Interviewer: The target is a C1q domain-containing protein from Flavobacteriaceae, possibly a single domain of it: MAVFYTANAQEIRVIDNKGTIQTIRNNQVTVDATAPTNPIEGDVWYDTNTTPIIVKIWVESSSDWEPIPGNLSKTIILNRNGGSLPNATNTFFDLPLTAANLVTNNPGLYSVTGTSEITIIETGNYLISGELSATNMPAGDTKYILGVFVNGIRVGYLSRGFASLPARDYWGTTGTLMYQLNANDIVKIRYVLNAGSTLNSNFSNIGITKI

The starting design is a 69-residue minibinder: DDDDDDEELLEQYAELLKAARAAGGKKLVKKIAALLRKAKSMSPKERKRALNKRYDDFEDELQQIRKQQ

Predicted structure:
Amino acid sequence: MAVFYTANAQEIRVIDNKGTIQTIRNNQVTVDATAPTNPIEGDVWYDTNTTPIIVKIWVESSSDWEPIPGNLSKTIILNRNGGSLPNATNTFFDLPLTAANLVTNNPGLYSVTGTSEITIIETGNYLISGELSATNMPAGDTKYILGVFVNGIRVGYLSRGFASLPARDYWGTTGTLMYQLNANDIVKIRYVLNAGSTLNSNFSNIGITKI
Amino acid sequence: DDDDDDEELLEQYAELLKAARAAGGKKLVKKIAALLRKAKSMSPKERKRALNKRYDDFEDELQQIRKQQ
Repeated sequence: MAVFYTANAQEIRVIDNKGTIQTIRNNQVTVDATAPTNPIEGDVWYDTNTTPIIVKIWVESSSDWEPIPGNLSKTIILNRNGGSLPNATNTFFDLPLTAANLVTNNPGLYSVTGTSEITIIETGNYLISGELSATNMPAGDTKYILGVFVNGIRVGYLSRGFASLPARDYWGTTGTLMYQLNANDIVKIRYVLNAGSTLNSNFSNIGITKI
Repeated sequence: DDDDDDEELLEQYAELLKAARAAGGKKLVKKIAALLRKAKSMSPKERKRALNKRYDDFEDELQQIRKQQ
């Protein structure tokens, strides 16, 4: 039985069965942009340098703050309401989505590096999705494509076909592609619209999630 | 305008055919030429749809030929 306790938020003293006083540090939880100093195994740091916050645990064997898995979604979403969809016959344009359109991200998996451009950080299998839509699609047949490019190479189609409308009207398409991506792959989602004039965008969306 | 769209599409096909020849894609050149020949007997609406539909397929094939070089 300990004869005497001194308690503060960081330490406790105990007397072992040989009468030796031993100091045991309590684990700390810190919410700060700056890494805590003098960490011990199991200390937790809510690192506010990132959005969303990355929760890290001190691992003594590596002498490093390791991210805690399962606190971070594996999904990036870009979404935009409105804007313009420039187009030309059989010509690919970037979806008009930039870092300003981020809804959610995991910075350990994704970096937005340009318009409709996401650099992949981890090798793995991914579900890629997208939406292309307009408020004023022309009557008649209008060719459309929503395509996936990896490192400048067209690797798949989220959606393709012809919109065949009886009158100028709202139109949209969505699609998905599961694809294996390597670290540092640059993914772009691009569109073709043979619409004859710039369209008014309804929604544009990119989603990528690691499976 | 419809006439401007047709002219632009034909220019794109001319450039595609030129690129296919330059890449040594003899089979691709034959495919493009056959479609252009078949398109002459189509209505204007059918021709525009058929050419626009196949354009990306031919670009994909050209891309593959260039990667092998």

How does it sit?

Designer: Its third helix lies across the target's strands. Binder Asp56, Asp57, Glu59 and Asp60 face a basic patch made of target Lys143, Arg154 and Arg160, while binder Arg49 pairs with target Asp141. The first helix reaches the target loop carrying Thr89 and Asn90. Structures and outcomes alike come from computer prediction here, with no assay behind them.

Interviewer: What happens in the first step, Q63H with K67A?

Designer: It ranks far worse. In helix 3, binder Gln63 rests against target Ile153, and Lys67 has no steady partner. The variant cannot be placed reliably on the target, so the cause is unclear, and the starting design stays.

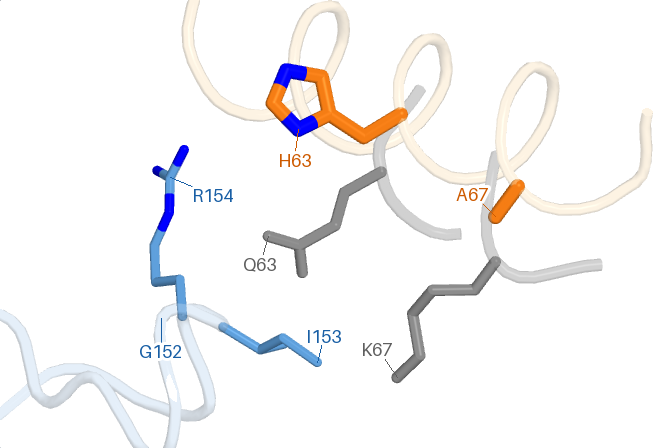
Q63H and K67A near target Ile153 and Arg154, with old side chains gray, new ones orange and target residues blue. The close-ups each come from a single predicted structure, whose polar contacts are dashed; the text goes by what most predictions agree on, which may be fewer bonds.

Interviewer: And E8L, Y55Q, D56E and Q63K?

Designer: They come out far behind, with no dependable pose, and are dropped. The original residues all touch the target: Glu8 at Thr89, Tyr55 at Asn90, Gln63 at Ile153, and Asp56 through salt bridges to Lys143 and Arg154. Glutamate keeps that charge but adds length, which may upset the pairing.

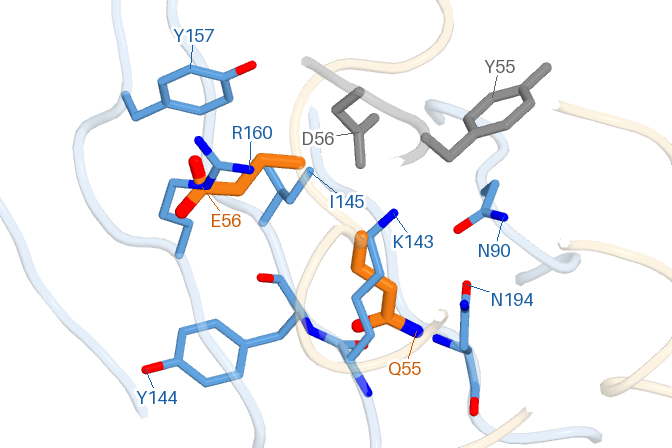
D56E and Y55Q, overlaid on the earlier pose, near target Asn90 and Lys143.

Interviewer: What about R37K with D56H?

Designer: That pair ranks better and becomes the best design so far. Binder His56 gives up aspartate's salt bridges, but hydrogen-bonds to target Lys143 and the Asn90 backbone, and nestles against Asn90, Phe92, Ile145 and Val192. A polar ring plausibly suits this partly hydrophobic spot. Elsewhere, binder Asp60 gains packing with target Tyr157, while Gln63 leaves target Ile153. Position 37, in helix 2, has no steady contact either way, so His56 is the likelier contributor, though it is not isolated.

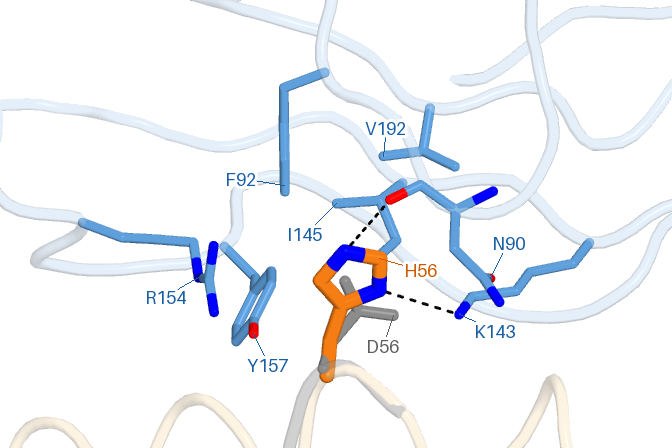
D56H among target Asn90, Phe92, Lys143, Ile145 and Val192.

Interviewer: How do Q12L and D57G fare?

Designer: Far worse than the best design so far, and the placement becomes uncertain. Leucine cannot make binder Gln12's hydrogen bonds to target Asn90 and the Thr89 backbone. Glycine removes Asp57's salt bridge to target Arg160 and may also loosen helix 3.

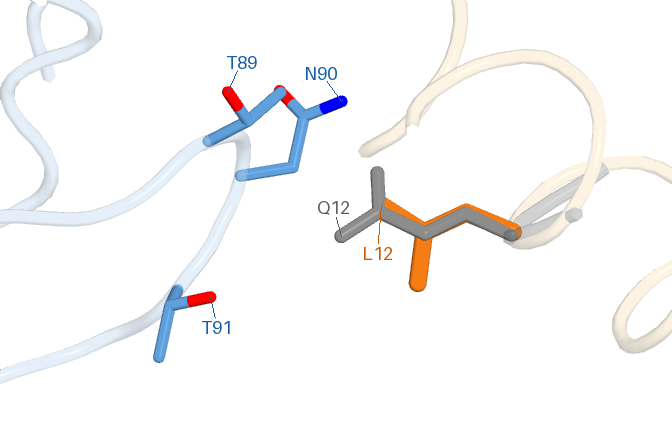
Q12L, overlaid on the earlier pose, beside target Thr89 and Asn90.

Interviewer: What do E8R, K53M and D57E do?

Designer: They leave the design far behind in the prediction. Binder Arg8 only grazes target Thr89, as Glu8 now does, and Met53 keeps lysine's contact with target Phe162. The visible loss is at 57, where the salt bridge to target Arg160 dwindles to a faint touch. That suggests side-chain length matters there as well as charge.

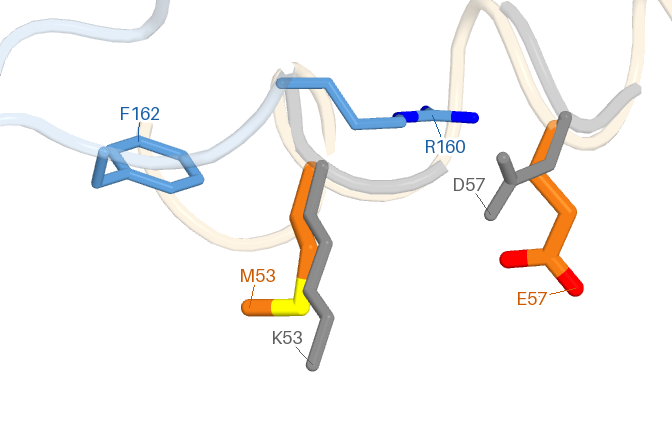
K53M and D57E beside target Arg160 and Phe162.

Interviewer: Suppose the mutations are N52P and D60E?

Designer: Then it ranks far worse, without a reliable pose. Binder Asn52 hydrogen-bonds to target Asn90 and Asn194, and through its backbone to Lys143. Proline lacks the side-chain amide and tends to kink helices. Lengthening Asp60 could also disturb its bonds to target Arg154 and Tyr157.

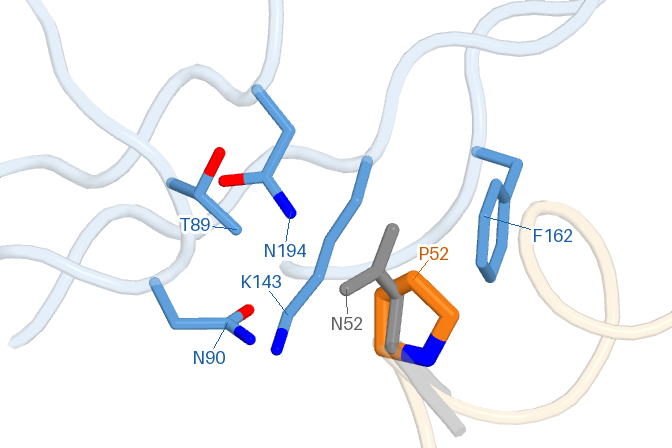
N52P, overlaid on the earlier pose, near target Asn90, Lys143 and Asn194.

Interviewer: Where does Q12Y with K53I land?

Designer: Far behind, with the binder's position unresolved. Tyrosine may be too bulky where Gln12 bonds to the target's Thr89 loop. Isoleucine, branched near the backbone, may not lie against target Phe162 as flexible Lys53 does.

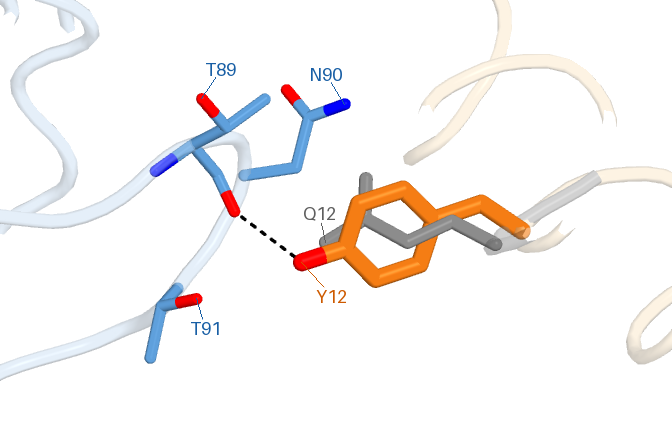
Q12Y beside target Thr89, Asn90 and Thr91.

Interviewer: And R49H with D57N?

Designer: This step ranks far worse and yields no trustworthy pose. Binder Arg49 and Asp57 form salt bridges with target Asp141 and Arg160, respectively. Histidine is shorter than arginine and mostly neutral, and asparagine is uncharged, so both pairings probably suffer.

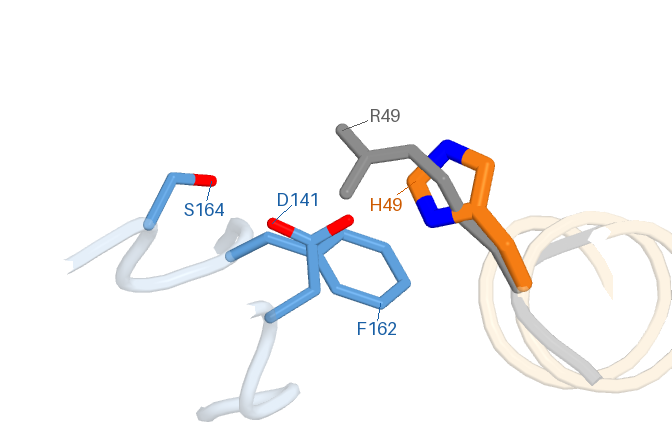
R49H, overlaid on the earlier pose, near target Asp141 and Phe162.

Interviewer: What comes of E8L, D57W and Q63D?

Designer: The variant comes out far behind, and its contacts cannot be read reliably. Tryptophan puts a large neutral ring in place of the acid facing target Arg160. Binder Gln63, which at this stage hydrogen-bonds to the backbone of target Arg154, becomes shorter and charged. Glu8 has little contact to lose.

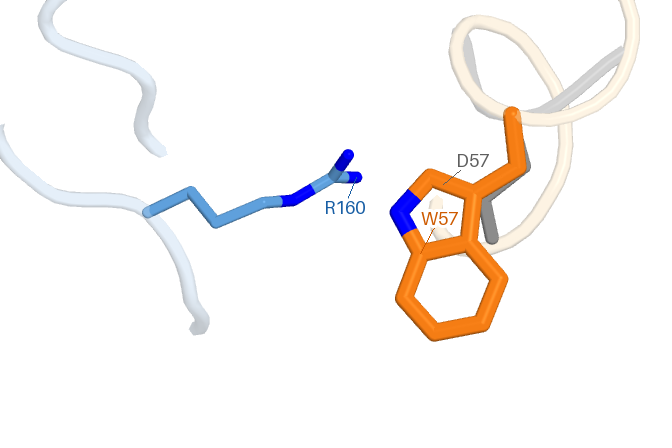
D57W beside target Arg160.

Interviewer: How about E8D, L9Y, Q12H and Y55H?

Designer: Together they rank far worse, with no settled placement. All four positions face one target loop: binder Glu8 and Leu9 brush it, Gln12 hydrogen-bonds to it, and Tyr55 leans on its Asn90. Reshaping so much may spoil the fit, but no single mutation can be blamed.

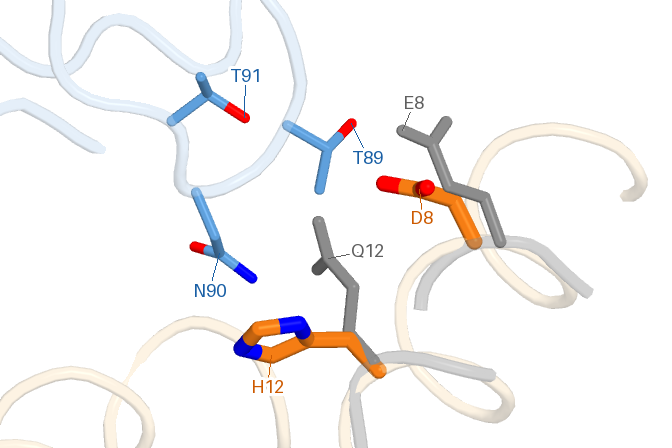
Q12H and E8D, overlaid on the earlier pose, near target Thr89 and Asn90.

Interviewer: What is the result of E59D and D60S?

Designer: They fall far behind, and the pose is uncertain. Binder Glu59 and Asp60 both form salt bridges with target Arg154, and Asp60 also engages target Tyr157. Shortening one acid and removing the other probably undermines that arrangement. The best design so far still carries only R37K and D56H.

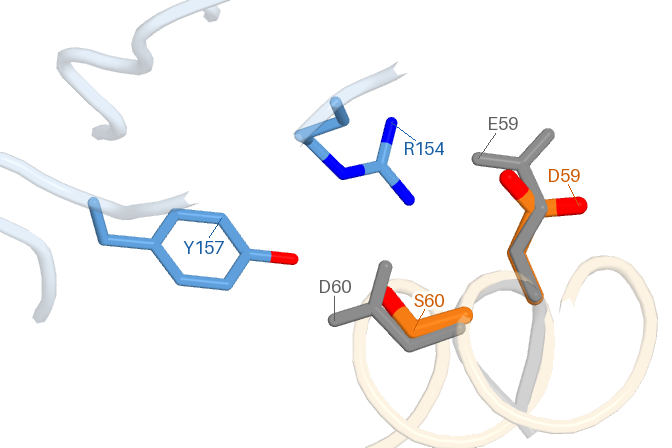
D60S and E59D, overlaid on the earlier pose, near target Arg154 and Tyr157.

Interviewer: And D5E, E8T, E11A and S41G?

Designer: These come out ahead, and all four are carried forward. In helix 1, Glu5 reaches target Thr89, where the shorter Asp5 has no steady contact, and Thr8 sits against the same residue, which Glu8 only skims. Binder Asn52 also gains packing with target Lys143. Positions 11 and 41 have no steady target contact before or after. A closer fit around Thr89 is a plausible explanation, but the credit belongs to the group.

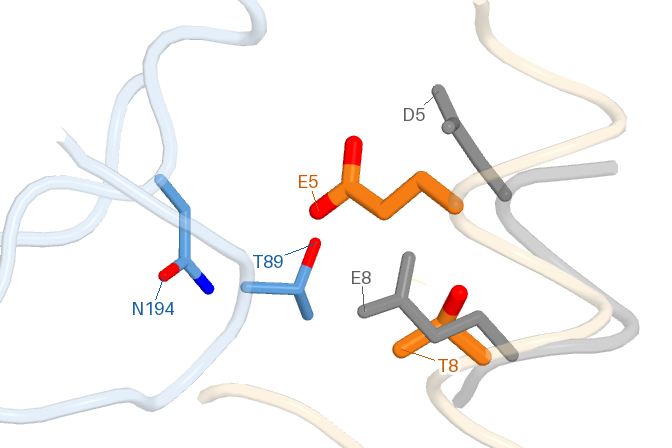
E8T and D5E with target Thr89 and Asn194.

Interviewer: What follows from E5D, R49E, E59K and Q63H?

Designer: A far worse ranking than the best design so far, with no dependable pose. Two salt bridges have their binder charge reversed: Glu49 would face target Asp141, and Lys59 target Arg154. Repulsion is a reasonable inference, although the mutations at 5 and 63 also alter contacting residues.

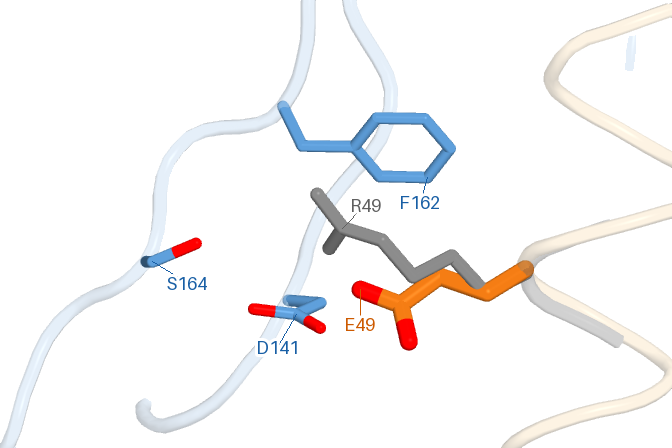
R49E, overlaid on the earlier pose, near target Asp141 and Phe162.

Interviewer: How do E5D, A11E, K53R and H56D compare?

Designer: They rank worse and are not kept. Binder Asp56 regains salt bridges to target Lys143 and Arg154 and still touches Ile145, but loses histidine's contacts with Asn90, Phe92 and Val192. Asp5 hardly reaches target Thr89, Arg53 stays against target Phe162, and position 11 remains without a partner. The restored salt bridges seem not to make up for the lost packing.

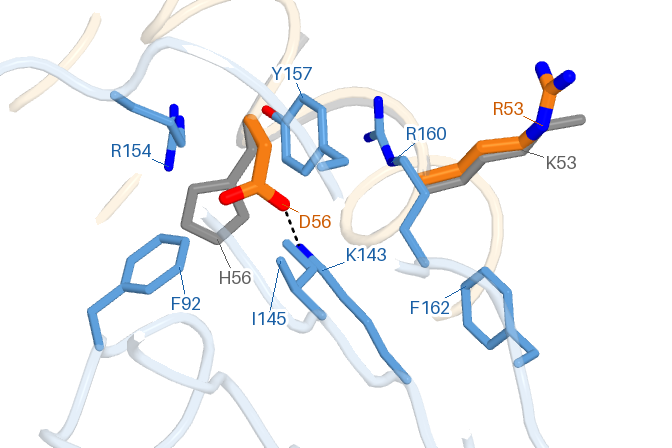
H56D and K53R near target Phe92, Lys143, Arg154 and Phe162.

Interviewer: What about Q12S, R49K and K53W?

Designer: That variant comes out far behind and cannot be placed with confidence. Serine may be too short for Gln12's hydrogen bonds. Lysine keeps Arg49's charge but lacks its flat, branched tip for pairing with target Asp141, and tryptophan may crowd target Phe162.

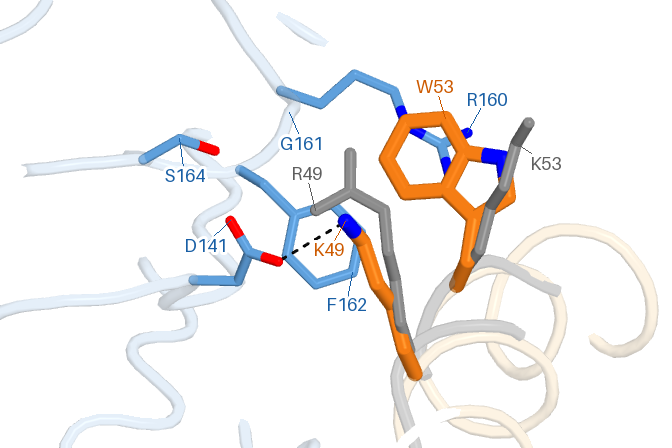
R49K and K53W near target Asp141, Arg160 and Phe162.

Interviewer: And T8E, H56E and E59Q?

Designer: The prediction ranks them far worse. Binder Glu56 forms a salt bridge with target Lys143 and lies against Ile145 and Arg154 but, like aspartate, misses Asn90, Phe92 and Val192. Neutral Gln59 keeps only a glancing contact with target Arg154 in place of a salt bridge. Glu8 retains packing and adds a hydrogen bond to target Thr89, so the helix 3 losses look the likelier cause.

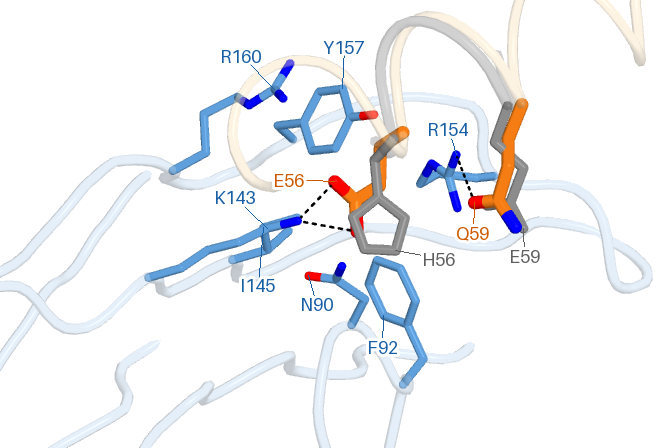
H56E and E59Q among target Asn90, Phe92, Lys143 and Arg154.

Interviewer: What happens with D1S, D6M and K67M?

Designer: They rank better and join the best design so far. None of the old residues has a steady target contact, nor do Ser1 at the binder's tip and Met6 in helix 1. Met67, in helix 3, just brushes target Ile153. The contacts do not explain this gain.

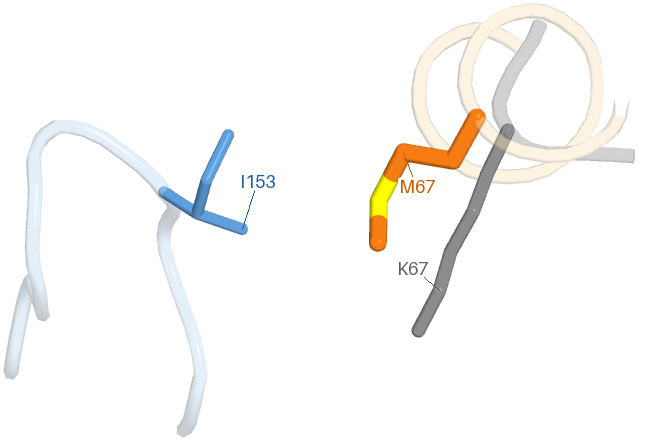
K67M beside target Ile153.

Interviewer: How does R49E with Y55K fare?

Designer: It comes out far behind, with no reliable placement, and is dropped. Glutamate again replaces the binder's partner for target Asp141 with a like charge, and lysine removes the aromatic ring resting on target Asn90. Either could contribute.

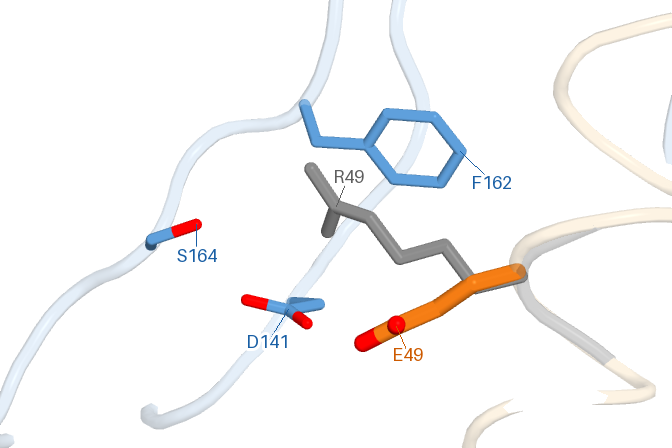
R49E, overlaid on the earlier pose, beside target Asp141, Phe162 and Ser164.

Interviewer: Which design is best overall?

Designer: The one carrying D1S, D5E, D6M, E8T, E11A, R37K, S41G, D56H and K67M. It ranks far better than the start, and its interface is predicted with confidence. Its sequence is: SDDDEMETLLAQYAELLKAARAAGGKKLVKKIAALLKKAKGMSPKERKRALNKRYHDFEDELQQIRMQQ

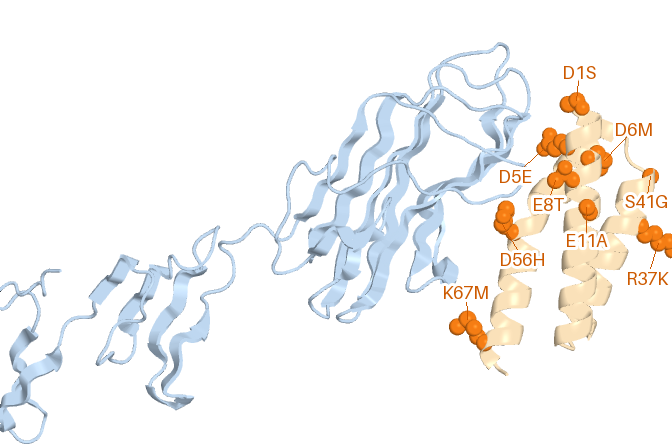
The final complex, with the target pale blue, the binder pale orange and side chains that differ from the start as orange spheres.

Interviewer: So what does this target want from a binder?

Designer: The predictions favor a helix that matches its charges, with a polar ring near the middle. That means binder Arg49 opposite target Asp141, a short acid at 57 for target Arg160, and Glu59 and Asp60 around target Arg154. At 56, designs with histidine, which combines hydrogen bonds with packing against target Phe92, Ile145 and Val192, rank above those with either acid.

Around that core, the favored design has amides at 12 and 52 to hydrogen-bond with target Asn90, and Tyr55 to rest against it. Binder Glu5 and Thr8 meet target Thr89, the flexible Lys53 lies on target Phe162, and Gln63 reaches target Ile153 and the Arg154 backbone.

The predictions disfavor variants that reverse or remove the paired charges, replace Gln12, or put proline or glycine in the contacting part of helix 3. Even swaps that keep the charge deserve caution. Because every step combines mutations, each preference at a single position remains an inference.